A protein surface that mixes exposed hydrophobic side chains and prolines with charged residues poses a chemical problem: a binder must cover the greasy patches without stranding charges or backbone polar groups away from water. The target here is a UspA domain-containing protein from Scleractinia, and the binder is an 85-residue miniprotein.

Target sequence: MDEDISRHRIIVLGVDDSEWSEKAFDFFLKHVYVDGDHVIAVHCVEPLHPPVVPAAMASPEWKEHLDKHAKKIKDVETKYEDKGKENRLHMIIKVVAGSEAGAAICKEATNEHASLVVVGSRGAGVVRRTILGSVSSYVVHHAHVPVLVCPKPHSGHH

Starting binder: MSFEEFLAELLESIVKAFLDEDVEFDVEEKDNGDLEVRVKDEDKKDISAKLVIIKRKGNKVLLKVYFRFPGGRRKELEFDLELEE

The predicted pose of the binder on its target:
């Protein structure tokens, strides 16, 4: 039976290895999540820089570059897989390498027909001189769906 | 080496780096120009990878590699290449 009997929201969630990302996930789960939501966690990493000469594909430099990217991806993927299972969510993780994170999040939201995009106000690479990080700022200005920006809760001591 | 052979070697190196264990596989070029990984191990047939040329303009190429793993996990790796002329 190929029927869309129970309509569900698709939520695109921007994630990384930062505390901001974890707080955004927690806020979504506590205050925004509706049972049956399908979550797509989008993690964006730096572009790969392949060698332009095929012989260099066997080089230690290329192998090290690949291994570094794979390790970063695995750490975030494992973290959010565990969070999804722990909370019994319908969640998939999409890792995107080579795009600006904000653009990747917006593109995913459009392609998947998301109802909402959720991001933290800052991320792992954010310079503390700004109120919004570059990712959240981009998403707010360019997304074609509602955007929820989650600031870090005021804790005072850490 | 041809562009297609370069892309096949690129895909092979990426797949080897992102798989947790030694998996025997071949890279096949499909009729539409996409490259696909064919896993040889019968108990790992639910692992797949595909390389697609998204856009090519001059010496700049946008590629995407799609991974699918057991349990519905997905990775989509976009690559910007600047080829030598």

All structures and binding outcomes here are computed predictions, with no experimental measurements behind them. Each design edits the baseline, the best binder so far, and is compared with it.

## Design 1

What does F6→N + F18→D in the binder's first helix, plus E76→R in its fifth strand, do?

Result: The predicted effect is strongly negative. F6 covered target P54 and M57, F18 met target A70 and I73, and E76 formed a salt bridge with target K94. The variant has no reliable docked arrangement. Lost hydrophobic cover and charge reversal are both plausible causes.

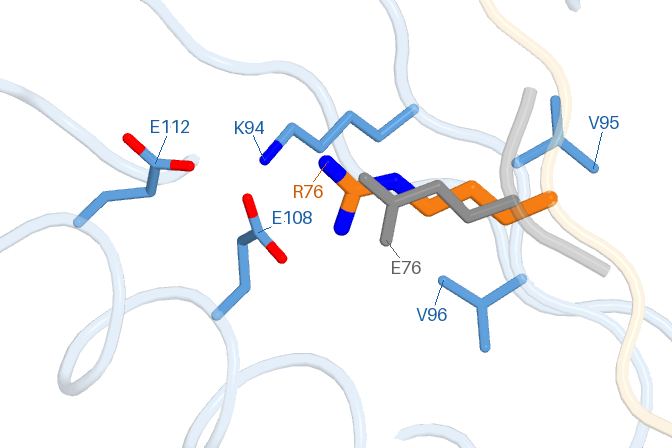
E76→R overlaid on the earlier pose near target K94, V95 and E108, with the old side chain gray, the new orange and target residues blue. Throughout, dashed lines are the polar contacts of just the one model drawn; the description keeps to bonds found in a majority of the models.

## Design 2

How does E76→K + E78→R + F79→I, all in the fifth strand, fare?

Result: It is predicted to be neutral, though the pose differs. K76 loses the bridge to target K94, and I79 only grazes target L48, which F79 covered. R78 keeps its backbone bond to target A97 and gains a salt bridge to target E108, perhaps compensating.

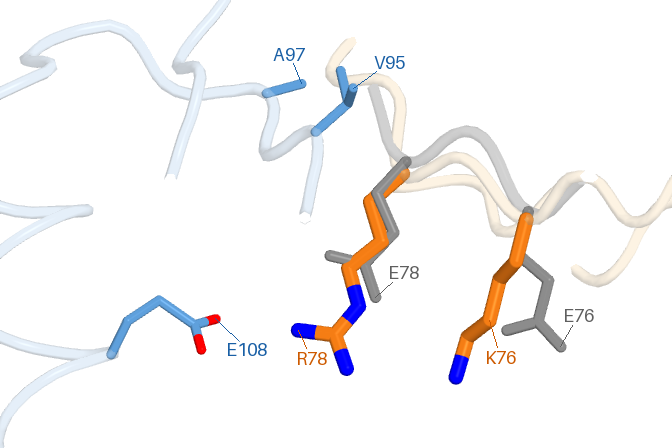
E78→R and E76→K near target V95, A97 and E108, with the old binder overlaid on the new pose.

## Design 3

What follows from L10→R in the helix?

Result: Computed binding falls sharply. L10 nestled against target P50, M57 and W62, and with arginine no dependable pose emerges. This nonpolar patch probably cannot accommodate a long, charged side chain.

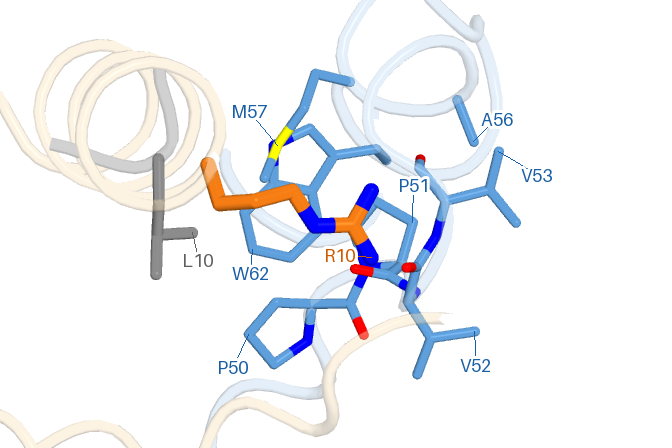
L10→R overlaid on the earlier pose beside target P50, M57 and W62.

## Design 4

What about E78→L in the strand?

Result: Computed binding rises sharply, and this becomes the baseline. E78 hydrogen-bonded to target S99 and the backbone of A97. L78 lies against target P47 and A97, and its backbone bonds to target L48, as does that of binder D80. Both the nonpolar contact and the new backbone pairing may contribute.

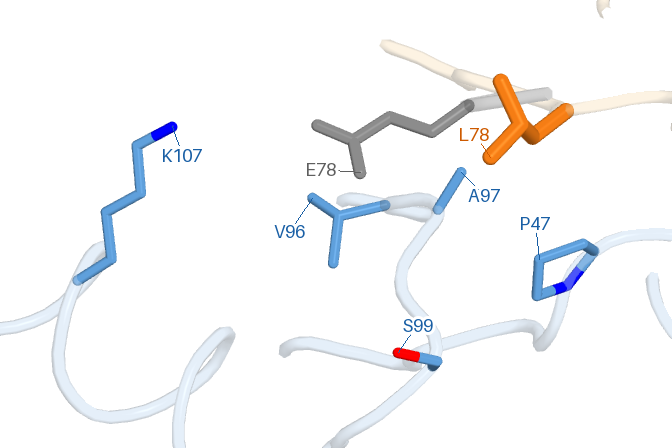
E78→L among target P47, A97 and S99.

## Design 5

How does F6→Y in the helix affect the new baseline?

Result: It is predicted to be deleterious. F6 touched target V53, A55 and M57. Y6 touches target P51, V52 and M57 and hydrogen-bonds to the P51 backbone. Meanwhile, binder F18 loses target L66 and H69, so a local gain may be offset elsewhere.

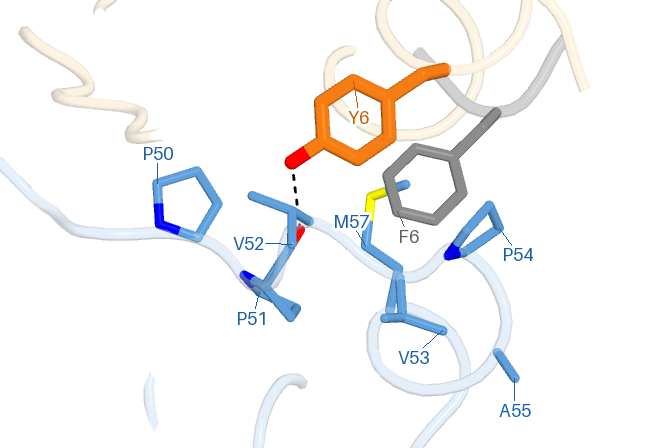
F6→Y beside target P51, V52, V53 and M57.

## Design 6

What comes of K75→Y + D80→S + E82→D along the strand?

Result: The predicted effect is neutral, with a shifted pose. Y75 trades a salt bridge to target E77 for a hydrogen bond and adds contact with target I73. S80 keeps the backbone bond to target L48, while the shorter D82 loses the one to target V53. These changes may cancel.

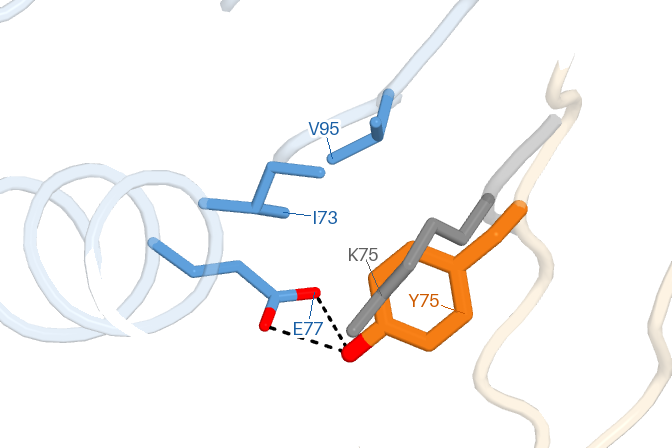
K75→Y near target I73, E77 and V95.

## Design 7

How does R74→L + D80→T in the strand, plus L83→T in the tail, compare?

Result: It is predicted to be strongly deleterious. L74 removes a like charge near target K94 but loses the backbone bond to target V95. T80 preserves the aspartate's contacts, while T83 gives up target V53. Loosening both ends of the strand may be responsible.

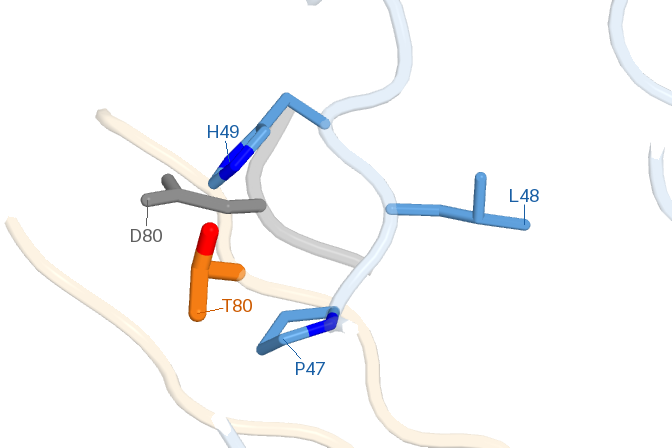
D80→T beside target P47, L48 and H49.

## Design 8

What does E9→L in the helix do?

Result: Computed binding goes down. Both side chains merely brush target M57, so the leucine adds little nonpolar contact. Binder F18 loses target L66 and H69, but the local contacts do not explain the outcome.

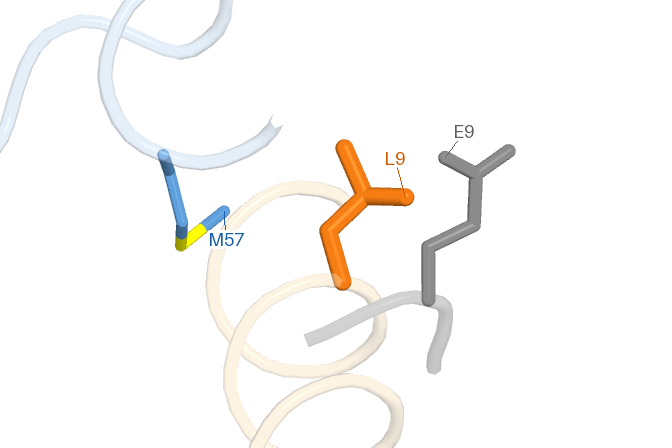
E9→L near target M57.

## Design 9

What follows from S13→E + D80→E + L83→N, across helix, strand and tail?

Result: The predicted effect is negative. E13 retains the hydrogen bond to target W62, and E80 retains those to target L48 and H49. N83 loses the leucine's contact with target V53, echoing design 7, though neither design isolates that position.

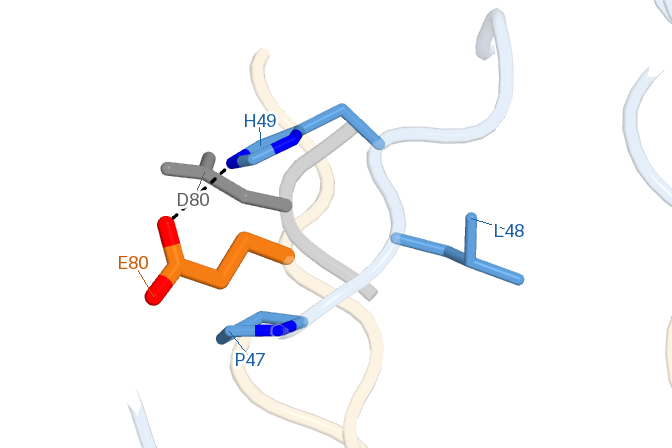
D80→E beside target P47, L48 and H49.

## Design 10

How does K16→E in the helix, plus R74→S + K75→I in the strand, fare?

Result: It is predicted to be beneficial, and all three edits enter the baseline. S74 removes the positive charge near target K94 while, unlike L74, keeping the backbone bond to target V95 and adding one to I93. I75 gives up the salt bridge but lies against target E77 and V95. Position 16 has no lasting contact before or after. Relieving repulsion with the pairing intact may help, but no edit can be credited alone.

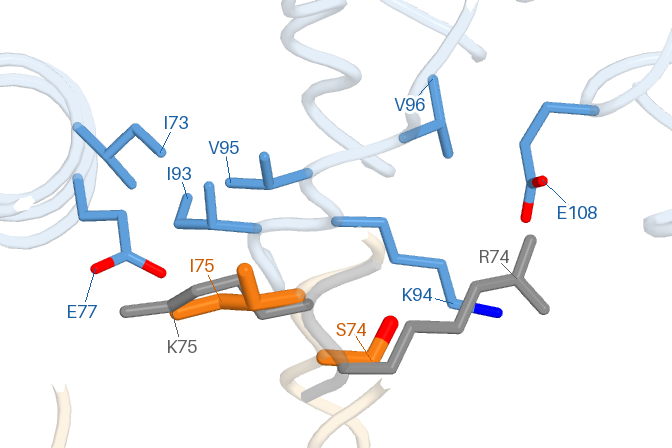
R74→S and K75→I near target E77, I93, K94 and V95.

## Design 11

What about S74→Q + L77→M + L78→M in the strand?

Result: Computed binding drops. Q74 keeps its backbone bonds and adds contact with target K94, and M77 meets target L48 and A97 more closely than leucine did. However, M78 switches its backbone partner from target L48 to A97, and binder D80 loses target L48 and H49. Undoing the pairing from design 4 is a likely cost.

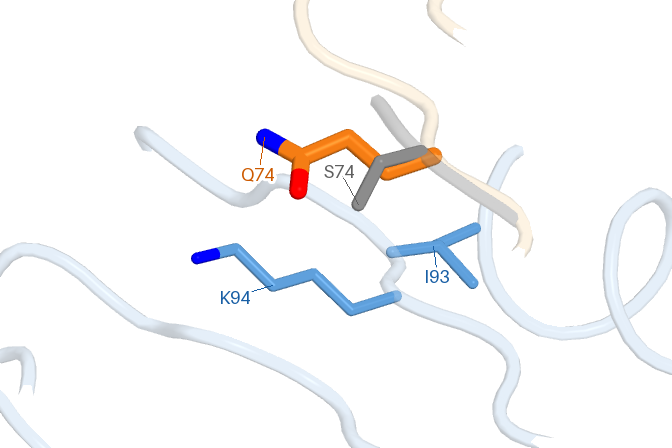
S74→Q near target I93 and K94.

## Design 12

What does F6→Y do on this baseline?

Result: This time it is predicted to be neutral. Y6 keeps the phenylalanine's contacts with target V52 and M57 and again bonds to the target P51 backbone. An extra hydrogen bond need not help, perhaps because it replaces bonds to water.

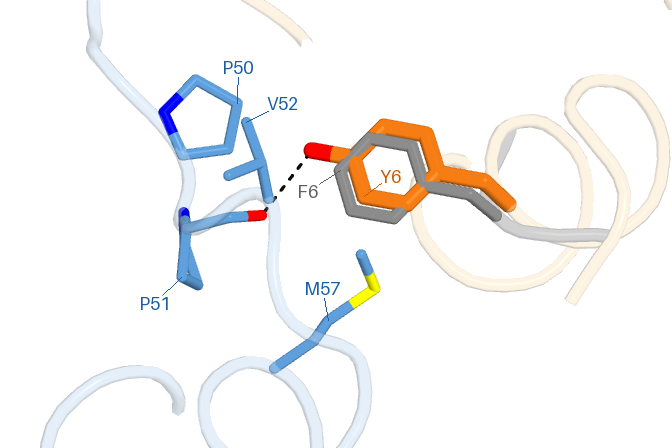
F6→Y beside target P51, V52 and M57.

## Design 13

How does F6→Y + I14→T in the helix, plus L78→Q in the strand, compare?

Result: The predicted effect is positive, and the set is carried forward. Y6 bonds to target P51 and touches P54 and M57, while the smaller T14 largely withdraws from target L66. Q78 retains target P47 and the backbone bond to L48, suggesting that this position need not be hydrophobic. Binder E16 gains a salt bridge to target K63 and binder K64 bonds to the target A97 backbone, although binder S74 loses its pairing. The edits' separate contributions are unresolved.

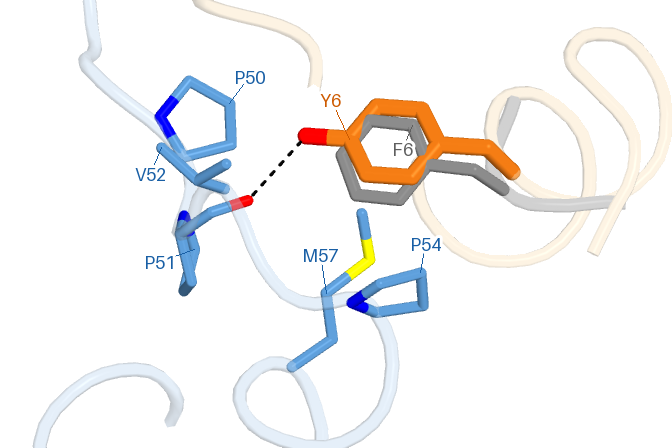
F6→Y beside target P51, P54 and M57.

## Design 14

What comes of E9→L + G71→S + L81→F, across helix, loop and strand?

Result: Computed binding holds steady. L9 now rests against target M57, position 71 stays clear of the interface, and F81 meets target P50 as leucine did. The added hydrophobic surface brings no evident net gain.

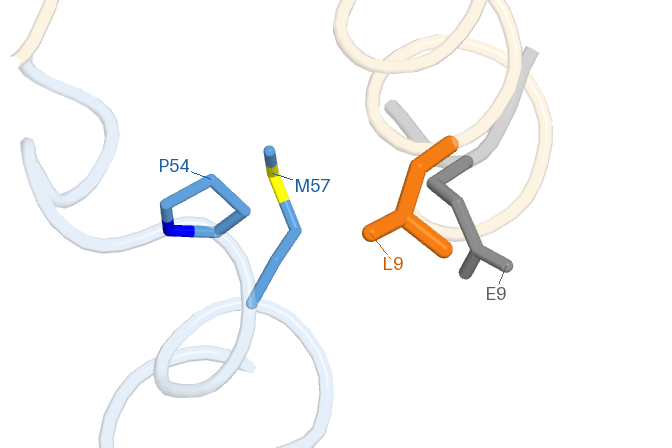
E9→L near target P54 and M57.

## Design 15

What does L11→F in the helix do?

Result: It is predicted to be neutral. Neither side chain consistently reaches the target, which probably explains the tolerance.

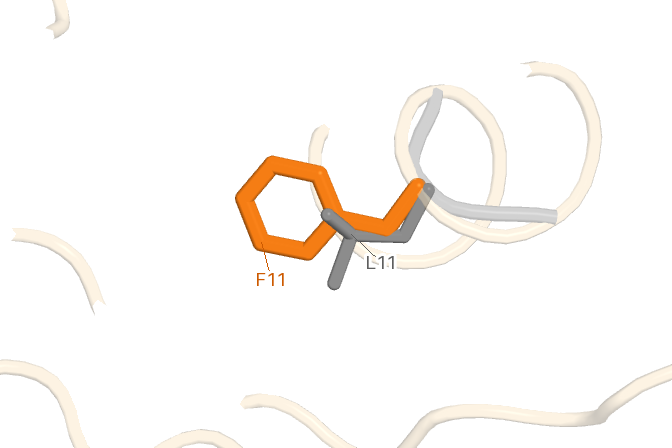
L11→F, with no target residue close enough to draw.

## Design 16

How does E76→R + L77→N + L81→F in the strand fare?

Result: Computed binding goes down steeply. R76 keeps the backbone bond to target V95 and bridges to target E108, but places positive charge near target K94. N77 loses the leucine's light contacts with target V45, H69, I73 and A97, and F81 leaves target P50. Repulsion and lost packing may combine, since K76 and F81 each appeared in a neutral design.

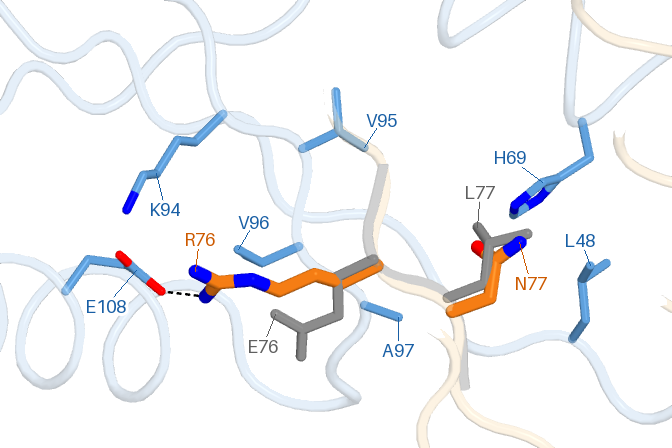
E76→R and L77→N near target K94, V95, A97 and E108.

## The final binder

Design 13 is the best overall, with a confidently modelled interface and much better predicted binding than the start. It carries F6→Y + I14→T + K16→E + R74→S + K75→I + E78→Q.

Final sequence: MSFEEYLAELLESTVEAFLDEDVEFDVEEKDNGDLEVRVKDEDKKDISAKLVIIKRKGNKVLLKVYFRFPGGRSIELQFDLELEE

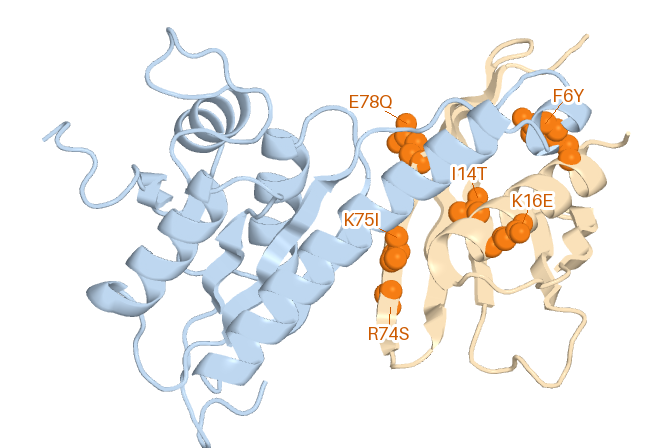
The final complex, with the target pale blue, the binder pale orange and side chains that differ from the start as orange spheres.

The predictions favor a binder helix that covers the target's nonpolar patches: an aromatic at 6 and leucine at 10 against target P50, P54 and M57, and phenylalanine at 18 against target A70 and I73. Glutamate at 16 can pair with target K63.

They also favor a strand whose backbone bonds to target V95 through binder 76, and to target L48 through binder 78 and 80. Leucine or glutamine suits 78, while nonpolar side chains at 75, 79 and 81 cover target V95, L48 and P50.

The clearest thing to avoid is arginine at binder 10. On weaker evidence from combined edits, the predictions also disfavor arginine at 76, polar replacements at 77 and 83, and changes that pull the strand away from target L48.